Engineer: The target is bacterial 2-C-methyl-D-erythritol 2,4-cyclodiphosphate synthase: MSECRYRVGVGFDSHALVSGRVLILGGVKIEHSKGLLGHSDGDVVIHSLIDALLGASGLPDIGELYPSDDDAYKGISSLSLLKSAYDLVLKNGYEIVNADITIIANEPKISNFKGVMIDTISSKLRTERDNINIKGKTFEGIDGGCESIASISVVMLKSMEGER

The starting minibinder is: VPFSPEQLAAIIERAAEIVRRAYRRLKRAGRFDDENFNEDTAEAYMKRARRRLRDLFRAYARGDGDLDEEVLEALRRI

Modelled complex:
């Protein structure tokens, strides 16, 4: 099989919205009555993006590389993990072409924050803003009583052969 | 898992749609005649990305129990 110059990766993460937590999405603190449950900052957008990047480059997933029970990663921000993961992707010989990120949430509305999320993510990945696309969708009105936010990230990488 | 089976099935369908759109974007870019990237290679990588997506969702949804039929059907449609 010929060496492929492009790779596609996919990532997914989701957590429940709960009282008493700060809401952070795409590295952006969002004023809201609830935040996402988890042992990290709960940033499902960044976590799904990390898994997409790792998957596209053939690296282990976020849980294997950054175990939640490893003291080395205790208290680390999701943006710091994103930088660390992308540094590994670059070292593995790939660089980002683009990312297409969908945030699924009934609340809050994402449109007011996606510009800042794009700035934050493109800066961490050292790529142009136009390479990062973010959109919001709702769960289509299914009333489960439990509020949650999910994120699906798709990335394209290209081989960096001769460009490091 | 914080989602009802209906919500999770919808999330799975959205993820599959996003992956399909990423494939269409690559195909539109006209990269298939590259010496190291062709239509067969692109389709092979898209099949692997969809398989990985199914595996990720299966692991996520399984938790401690069997998967709901609605979720299983959504996984099959990936």
């Amino acid at each position: 099989m010929s060496e492929c110059r492009y790779r596609v990766g996919v990532g997914f993460d989701s957590h429940a919205l709960v009282s008493g937590r700060v809401l952070i999405l795409g590295g952006v603190k969002i004023e809201h009555s609830k935040g996402l449950l988890g042992h990290s900052d709960g940033d499902v957008v960044i976590h799904s993006l990390i898994d997409a990047l790792l998957g596209a480059s053939g690296l282990p997933d976020i849980g294997e590389l950054y175990p939640s029970d490893d003291d080395a990663y205790k208290g680390i921000s999701s943006l710091s993990l994103l930088k660390s993961a992308y540094d590994l992707v670059l070292k593995n010989g790939y660089e980002i072409v683009n990312a297409d990120i969908t945030i699924i949430a009934n609340e809050p509305k994402i449109s007011n924050f996606k510009g800042v999320m794009i700035d934050t993510i493109s800066s961490k990945l050292r790529t142009e803003r136009d390479n990062i696309n973010i959109k919001g969708k709702t769960f289509e009105g299914i009333d489960g009583g439990c509020e949650s936010i999910a994120s699906i990230s798709v990335v394209m990488l290209k081989s960096m052969e001769g460009e490091r | 898992v914080p989602f009802s089976p209906e919500q999770l099935a919808a999330i799975i369908e959205r993820a599959a749609e996003i992956v399909r759109r990423a494939y269409r974007r690559l195909k539109r870019a006209g990269r298939f005649d590259d010496e190291n990237f062709n239509e067969d290679t692109a389709e092979a990588y898209m099949k692997r990305a969809r398989r990985r997506l199914r595996d990720l969702f299966r692991a996520y949804a399984r938790g401690d129990g069997d998967l709901d039929e609605e979720v299983l059907e959504a996984l099959r449609r990936i």

Analyst: The structures here are computer models, so every effect on binding is a prediction rather than a measurement.

Engineer: Does L26F improve the binder's predicted fit to the target?

Analyst: No, predicted binding is about unchanged. This position in the binder's first helix rests against target M156 as either leucine or phenylalanine. The larger ring seems to add little, so the starting design remains the parent.

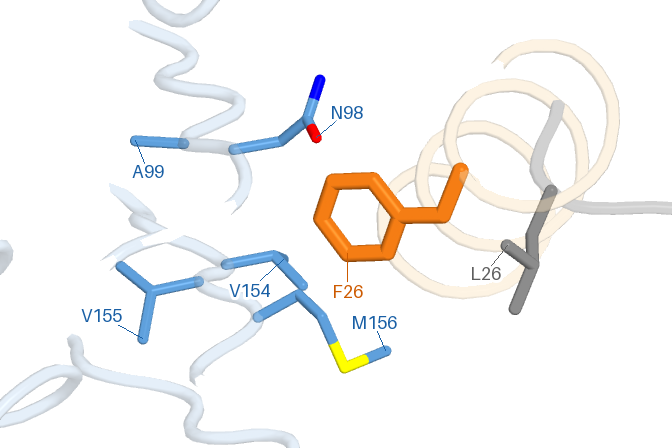
L26F near target N98, V154 and M156, with the old side chain gray, the new one orange and target residues blue. The close-ups each come from a single predicted structure, whose polar contacts are dashed; the text counts only contacts that most of the models share.

Engineer: What's the binding verdict on F57R?

Analyst: Unfavorable: weaker predicted binding. F57, in the binder's second helix, lies against target F12, and with arginine there the complex cannot be modeled reliably. A flexible, charged side chain is probably a poor partner for that nonpolar ring.

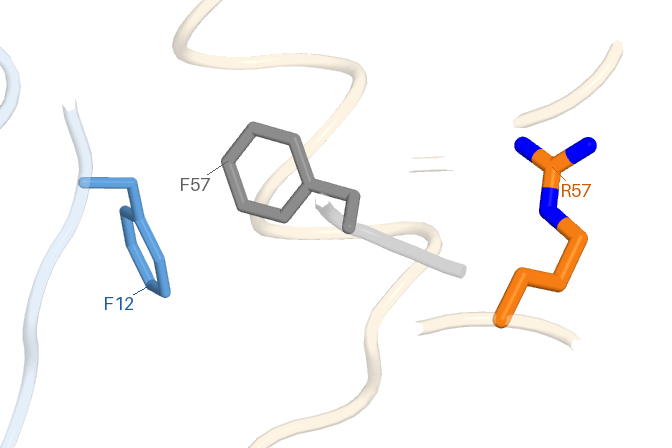
F57R beside target F12, overlaid on the parent's pose.

Engineer: Is F57Y enhancing, neutral or detrimental for affinity?

Analyst: Detrimental, by prediction. Tyrosine keeps the ring that meets target F12 and adds only a hydroxyl, yet the binder's placement again becomes uncertain. Aromatic character alone seems insufficient, perhaps because the site cannot accommodate a polar tip. F57 stays.

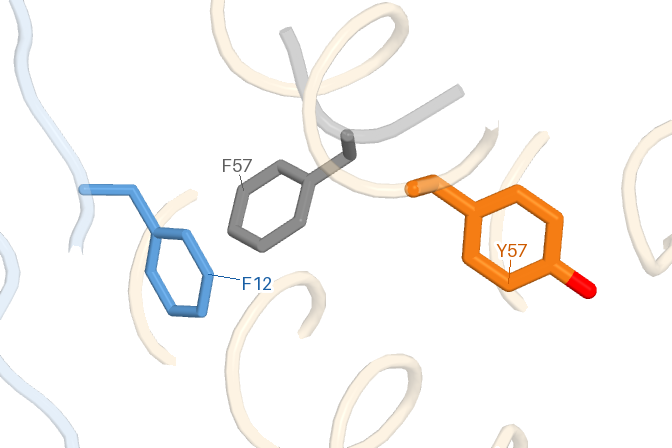
F57Y beside target F12, overlaid on the parent's pose.

Engineer: How is binding affected by R14L+Y60K?

Analyst: Positively, with a large predicted gain, and this becomes the parent. In the first helix, R14 sits against target K137, positive charge beside positive charge. Leucine removes that likely repulsion and meets the nonpolar target I142. In the second helix, K60 touches target F12 as the tyrosine does.

The binder also shifts: its I18 reaches target I104 and its L26 gains a backbone hydrogen bond to target N98, while its I11 leaves target F139. Charge relief is a plausible explanation, but neither substitution is tested alone.

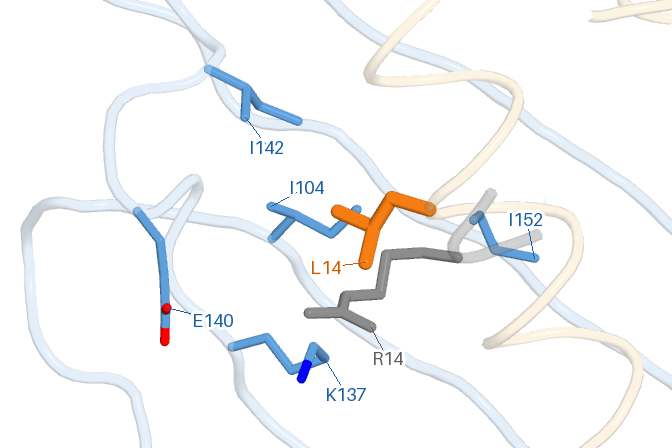
R14L among target I104, K137, I142 and I152.

Engineer: Any binding penalty from T41N+Y45M?

Analyst: Yes, a large predicted penalty. Both lie in the second helix. T41 has no consistent partner, and asparagine only grazes target C4. Y45 lies along target Y6, R7 and V8 and hydrogen-bonds to the Y6 backbone. Methionine keeps the packing but has no hydroxyl for that bond. That loss may matter, though the binder also moves and the two effects can't be separated.

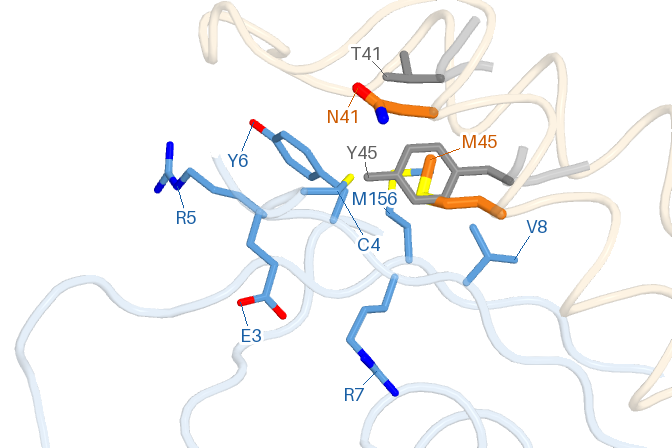
T41N+Y45M beside target C4, Y6, R7 and V8.

Engineer: Does R48W make the interface more complementary?

Analyst: No, predicted binding worsens sharply. R48, in the second helix, sits near the like-charged target R7, but tryptophan leaves the binder without a dependable placement. Removing a like charge is no guarantee, and the rigid double ring may be too bulky here.

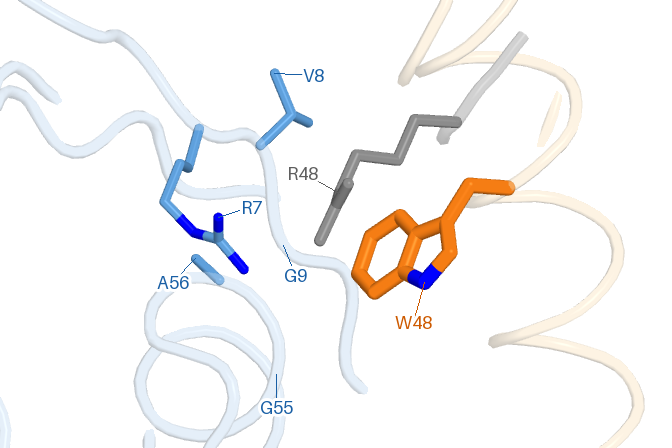
R48W near target R7, V8 and G55.

Engineer: What's the verdict on F37S?

Analyst: Unfavorable: binding is expected to weaken. F37, in the loop between the binder's helices, rests on target Y6 and M156. Serine holds no lasting contact and the binder shifts, suggesting that a small polar group cannot replace the ring's hydrophobic surface.

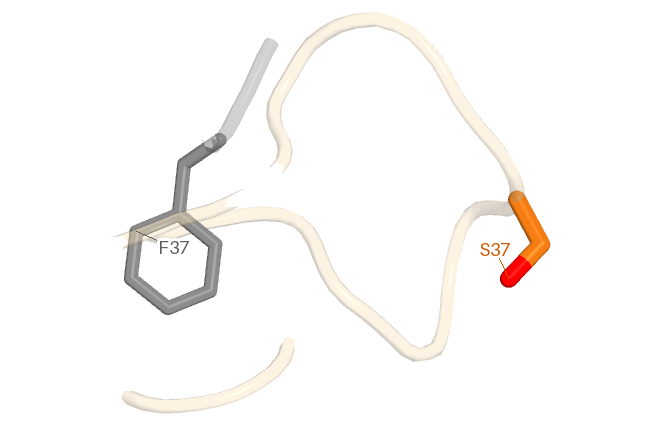
F37S, with the parent overlaid on the new pose and no target residue close enough to show.

Engineer: How would you classify Q7K+L56Y?

Analyst: Detrimental in the prediction. Q7, in the first helix, skims target I142, D143 and G144, whereas lysine settles against I142. L56, in the second, only brushes target V10, G11 and F12, whereas tyrosine packs against them and hydrogen-bonds to the F12 backbone.

Those look like gains, but the binder moves, and its I11 and L14 lose target I142 while its I18 loses target I104. Closer local contact may cost fit elsewhere, though neither substitution can be singled out.

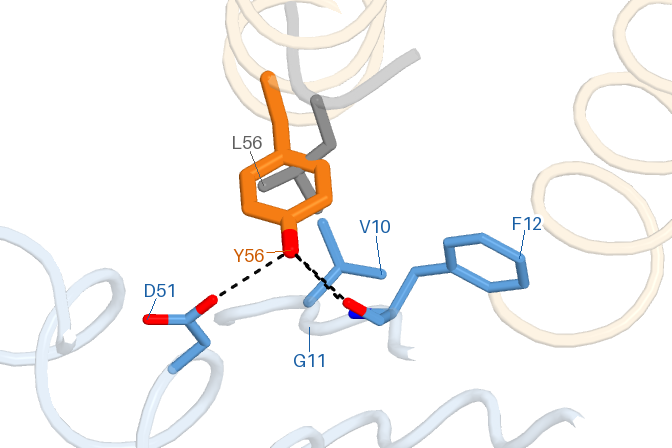
L56Y against target V10, G11, F12 and D51.

Engineer: What does F57A do to binding?

Analyst: It lowers predicted binding greatly. Alanine removes the second-helix ring that meets target F12, and no credible pose emerges. Together with arginine and tyrosine, this suggests the position needs both bulk and a fully nonpolar side chain.

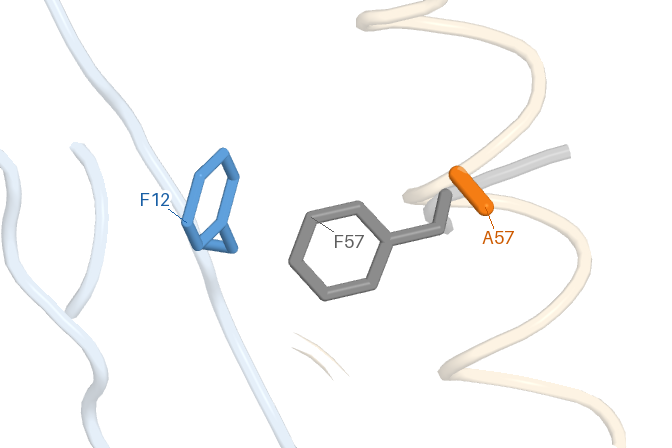
F57A beside target F12.

Engineer: Is there a binding cost to F3I+L26A?

Analyst: None predicted, and no real bonus, so the parent stays. In the binder's N-terminal loop, F3 touches target D143, while isoleucine finds the more hydrophobic target F12 and F139. In the first helix, L26 contacts target N98 to D100 and V154 to M156. Alanine keeps only M156, and the backbone bond to N98 disappears as the pose shifts. A gain may offset a loss, or both may matter little.

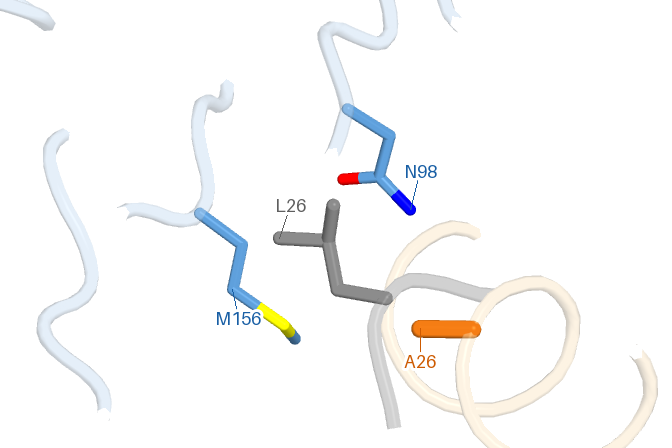
L26A near target N98 and M156, with the parent overlaid on the new pose.

Engineer: Does V19A+L53V improve the fit?

Analyst: No, predicted binding is much worse. V19 in the first helix and L53 in the second both touch target V10, and V19 also meets target V154. With both shortened, the model finds no reliable pose. The pair probably leaves a hydrophobic patch underfilled, though their individual shares are unknown.

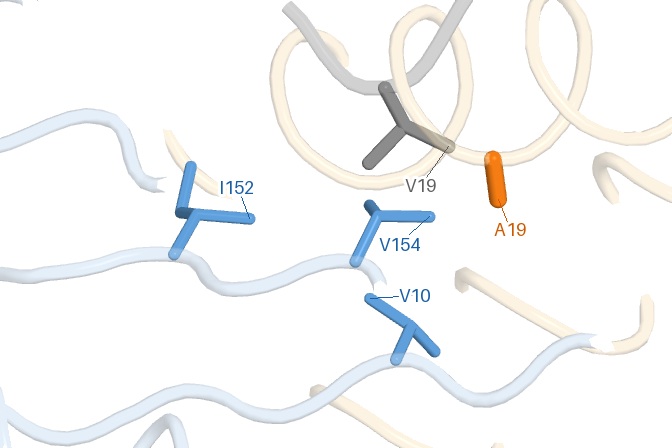
V19A near target V10, I152 and V154.

Engineer: And the verdict on D33N?

Analyst: Strongly unfavorable for predicted binding. D33, at the end of the first helix, makes only glancing contact with target Y6, yet asparagine leaves the docking uncertain. The shape is similar, so the lost negative charge may matter, but the parent's contacts don't explain so large a drop.

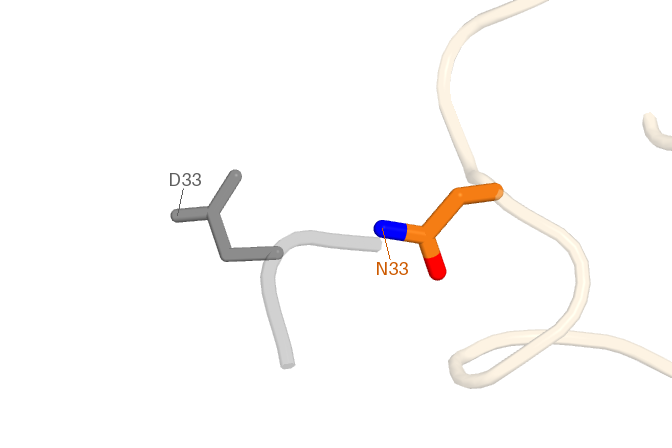
D33N overlaid on the parent's pose, with no target residue close enough to show.

Engineer: Which class does E35P fall into: enhancing, neutral or detrimental?

Analyst: Detrimental, by a wide predicted margin. Neither side chain at this position in the connecting loop holds a target contact. Still, the binder shifts, and its I18 loses target T102. Proline restricts the backbone, so it may act indirectly by reshaping the loop.

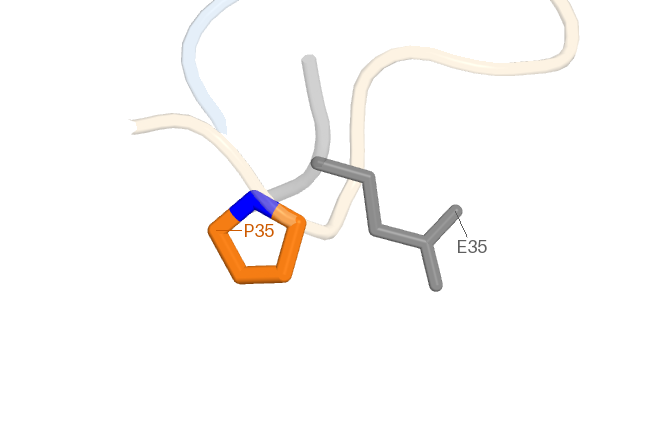
E35P, with the parent overlaid on the new pose and no target residue close enough to show.

Engineer: How does binding respond to L56P?

Analyst: Very negatively, in the model. L56 only lightly touches target V10, G11 and F12, but proline leaves no trustworthy pose. It lacks the backbone NH a helix needs, so it probably distorts the second helix right beside the binder's F57.

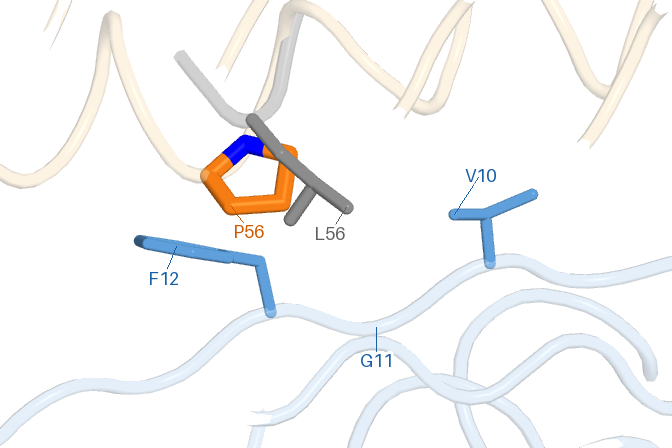
L56P near target V10, G11 and F12.

Engineer: Any penalty from F3L?

Analyst: None; it's a predicted bonus, and this becomes the parent. In the N-terminal loop, phenylalanine touches the charged target D143, while leucine lies against target S14 and F139, plausibly a better setting for a nonpolar group. As the pose shifts, binder Q7 meets target F139 and hydrogen-bonds to the target I142 backbone.

Binder I11 and L14 lose target I142 here, as they do in several less favorable designs, so that loss alone is a poor guide to the outcome.

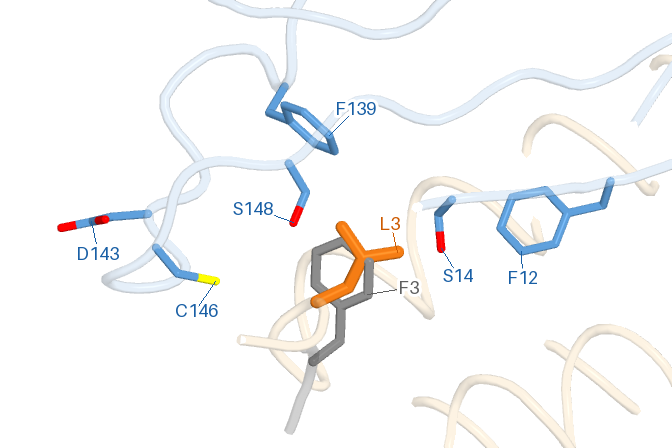
F3L among target F12, S14, F139 and D143.

Engineer: Does Y23R improve complementarity with the target?

Analyst: Predicted binding does improve, and the substitution is kept. Yet neither tyrosine nor arginine at this first-helix position keeps a target contact, so the interface doesn't explain the gain. An effect on the binder's own helix is possible but unconfirmed.

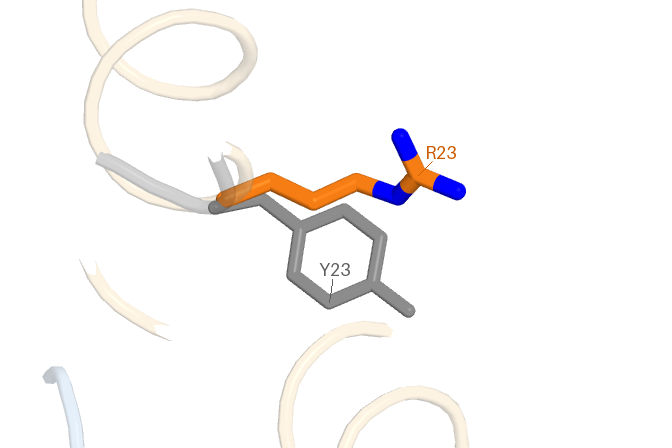
Y23R, with no target residue close enough to show.

Engineer: Which design comes out best overall?

Analyst: The one carrying F3L+R14L+Y23R+Y60K, which has a confidently modeled interface and is predicted to bind far better than the start.

Its sequence is: VPLSPEQLAAIIELAAEIVRRARRRLKRAGRFDDENFNEDTAEAYMKRARRRLRDLFRAKARGDGDLDEEVLEALRRI

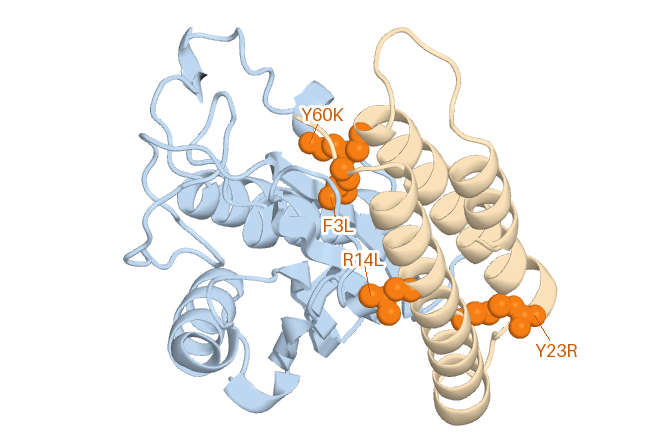
The final complex, with the target pale blue, the binder pale orange and side chains that differ from the start as orange spheres.

Engineer: What does this target want from a binder?

Analyst: The predictions favor hydrophobic side chains fitted to its strands. That means phenylalanine at binder position 57 against target F12, and binder V19 and L53 together on target V10. In the final model, binder I11, L14 and I18 converge on target I152, with L14 uncharged beside target K137. Leucine is preferred to phenylalanine at binder position 3, by target F139, while position 26 appears tolerant.

Polar contacts border that patch. In the final model, binder D33 forms a salt bridge with target R5, binder K60 forms one with target D13, and binder Y45 hydrogen-bonds to target R7. Arginine is favored at binder position 23, for unclear reasons.

The predictions argue against shrinking or adding polarity at binder position 57, trimming 19 and 53 together, and placing asparagine at 33, serine at 37, tryptophan at 48, or proline at 35 or 56. Even a residue that hardly touches this target can matter greatly to predicted binding.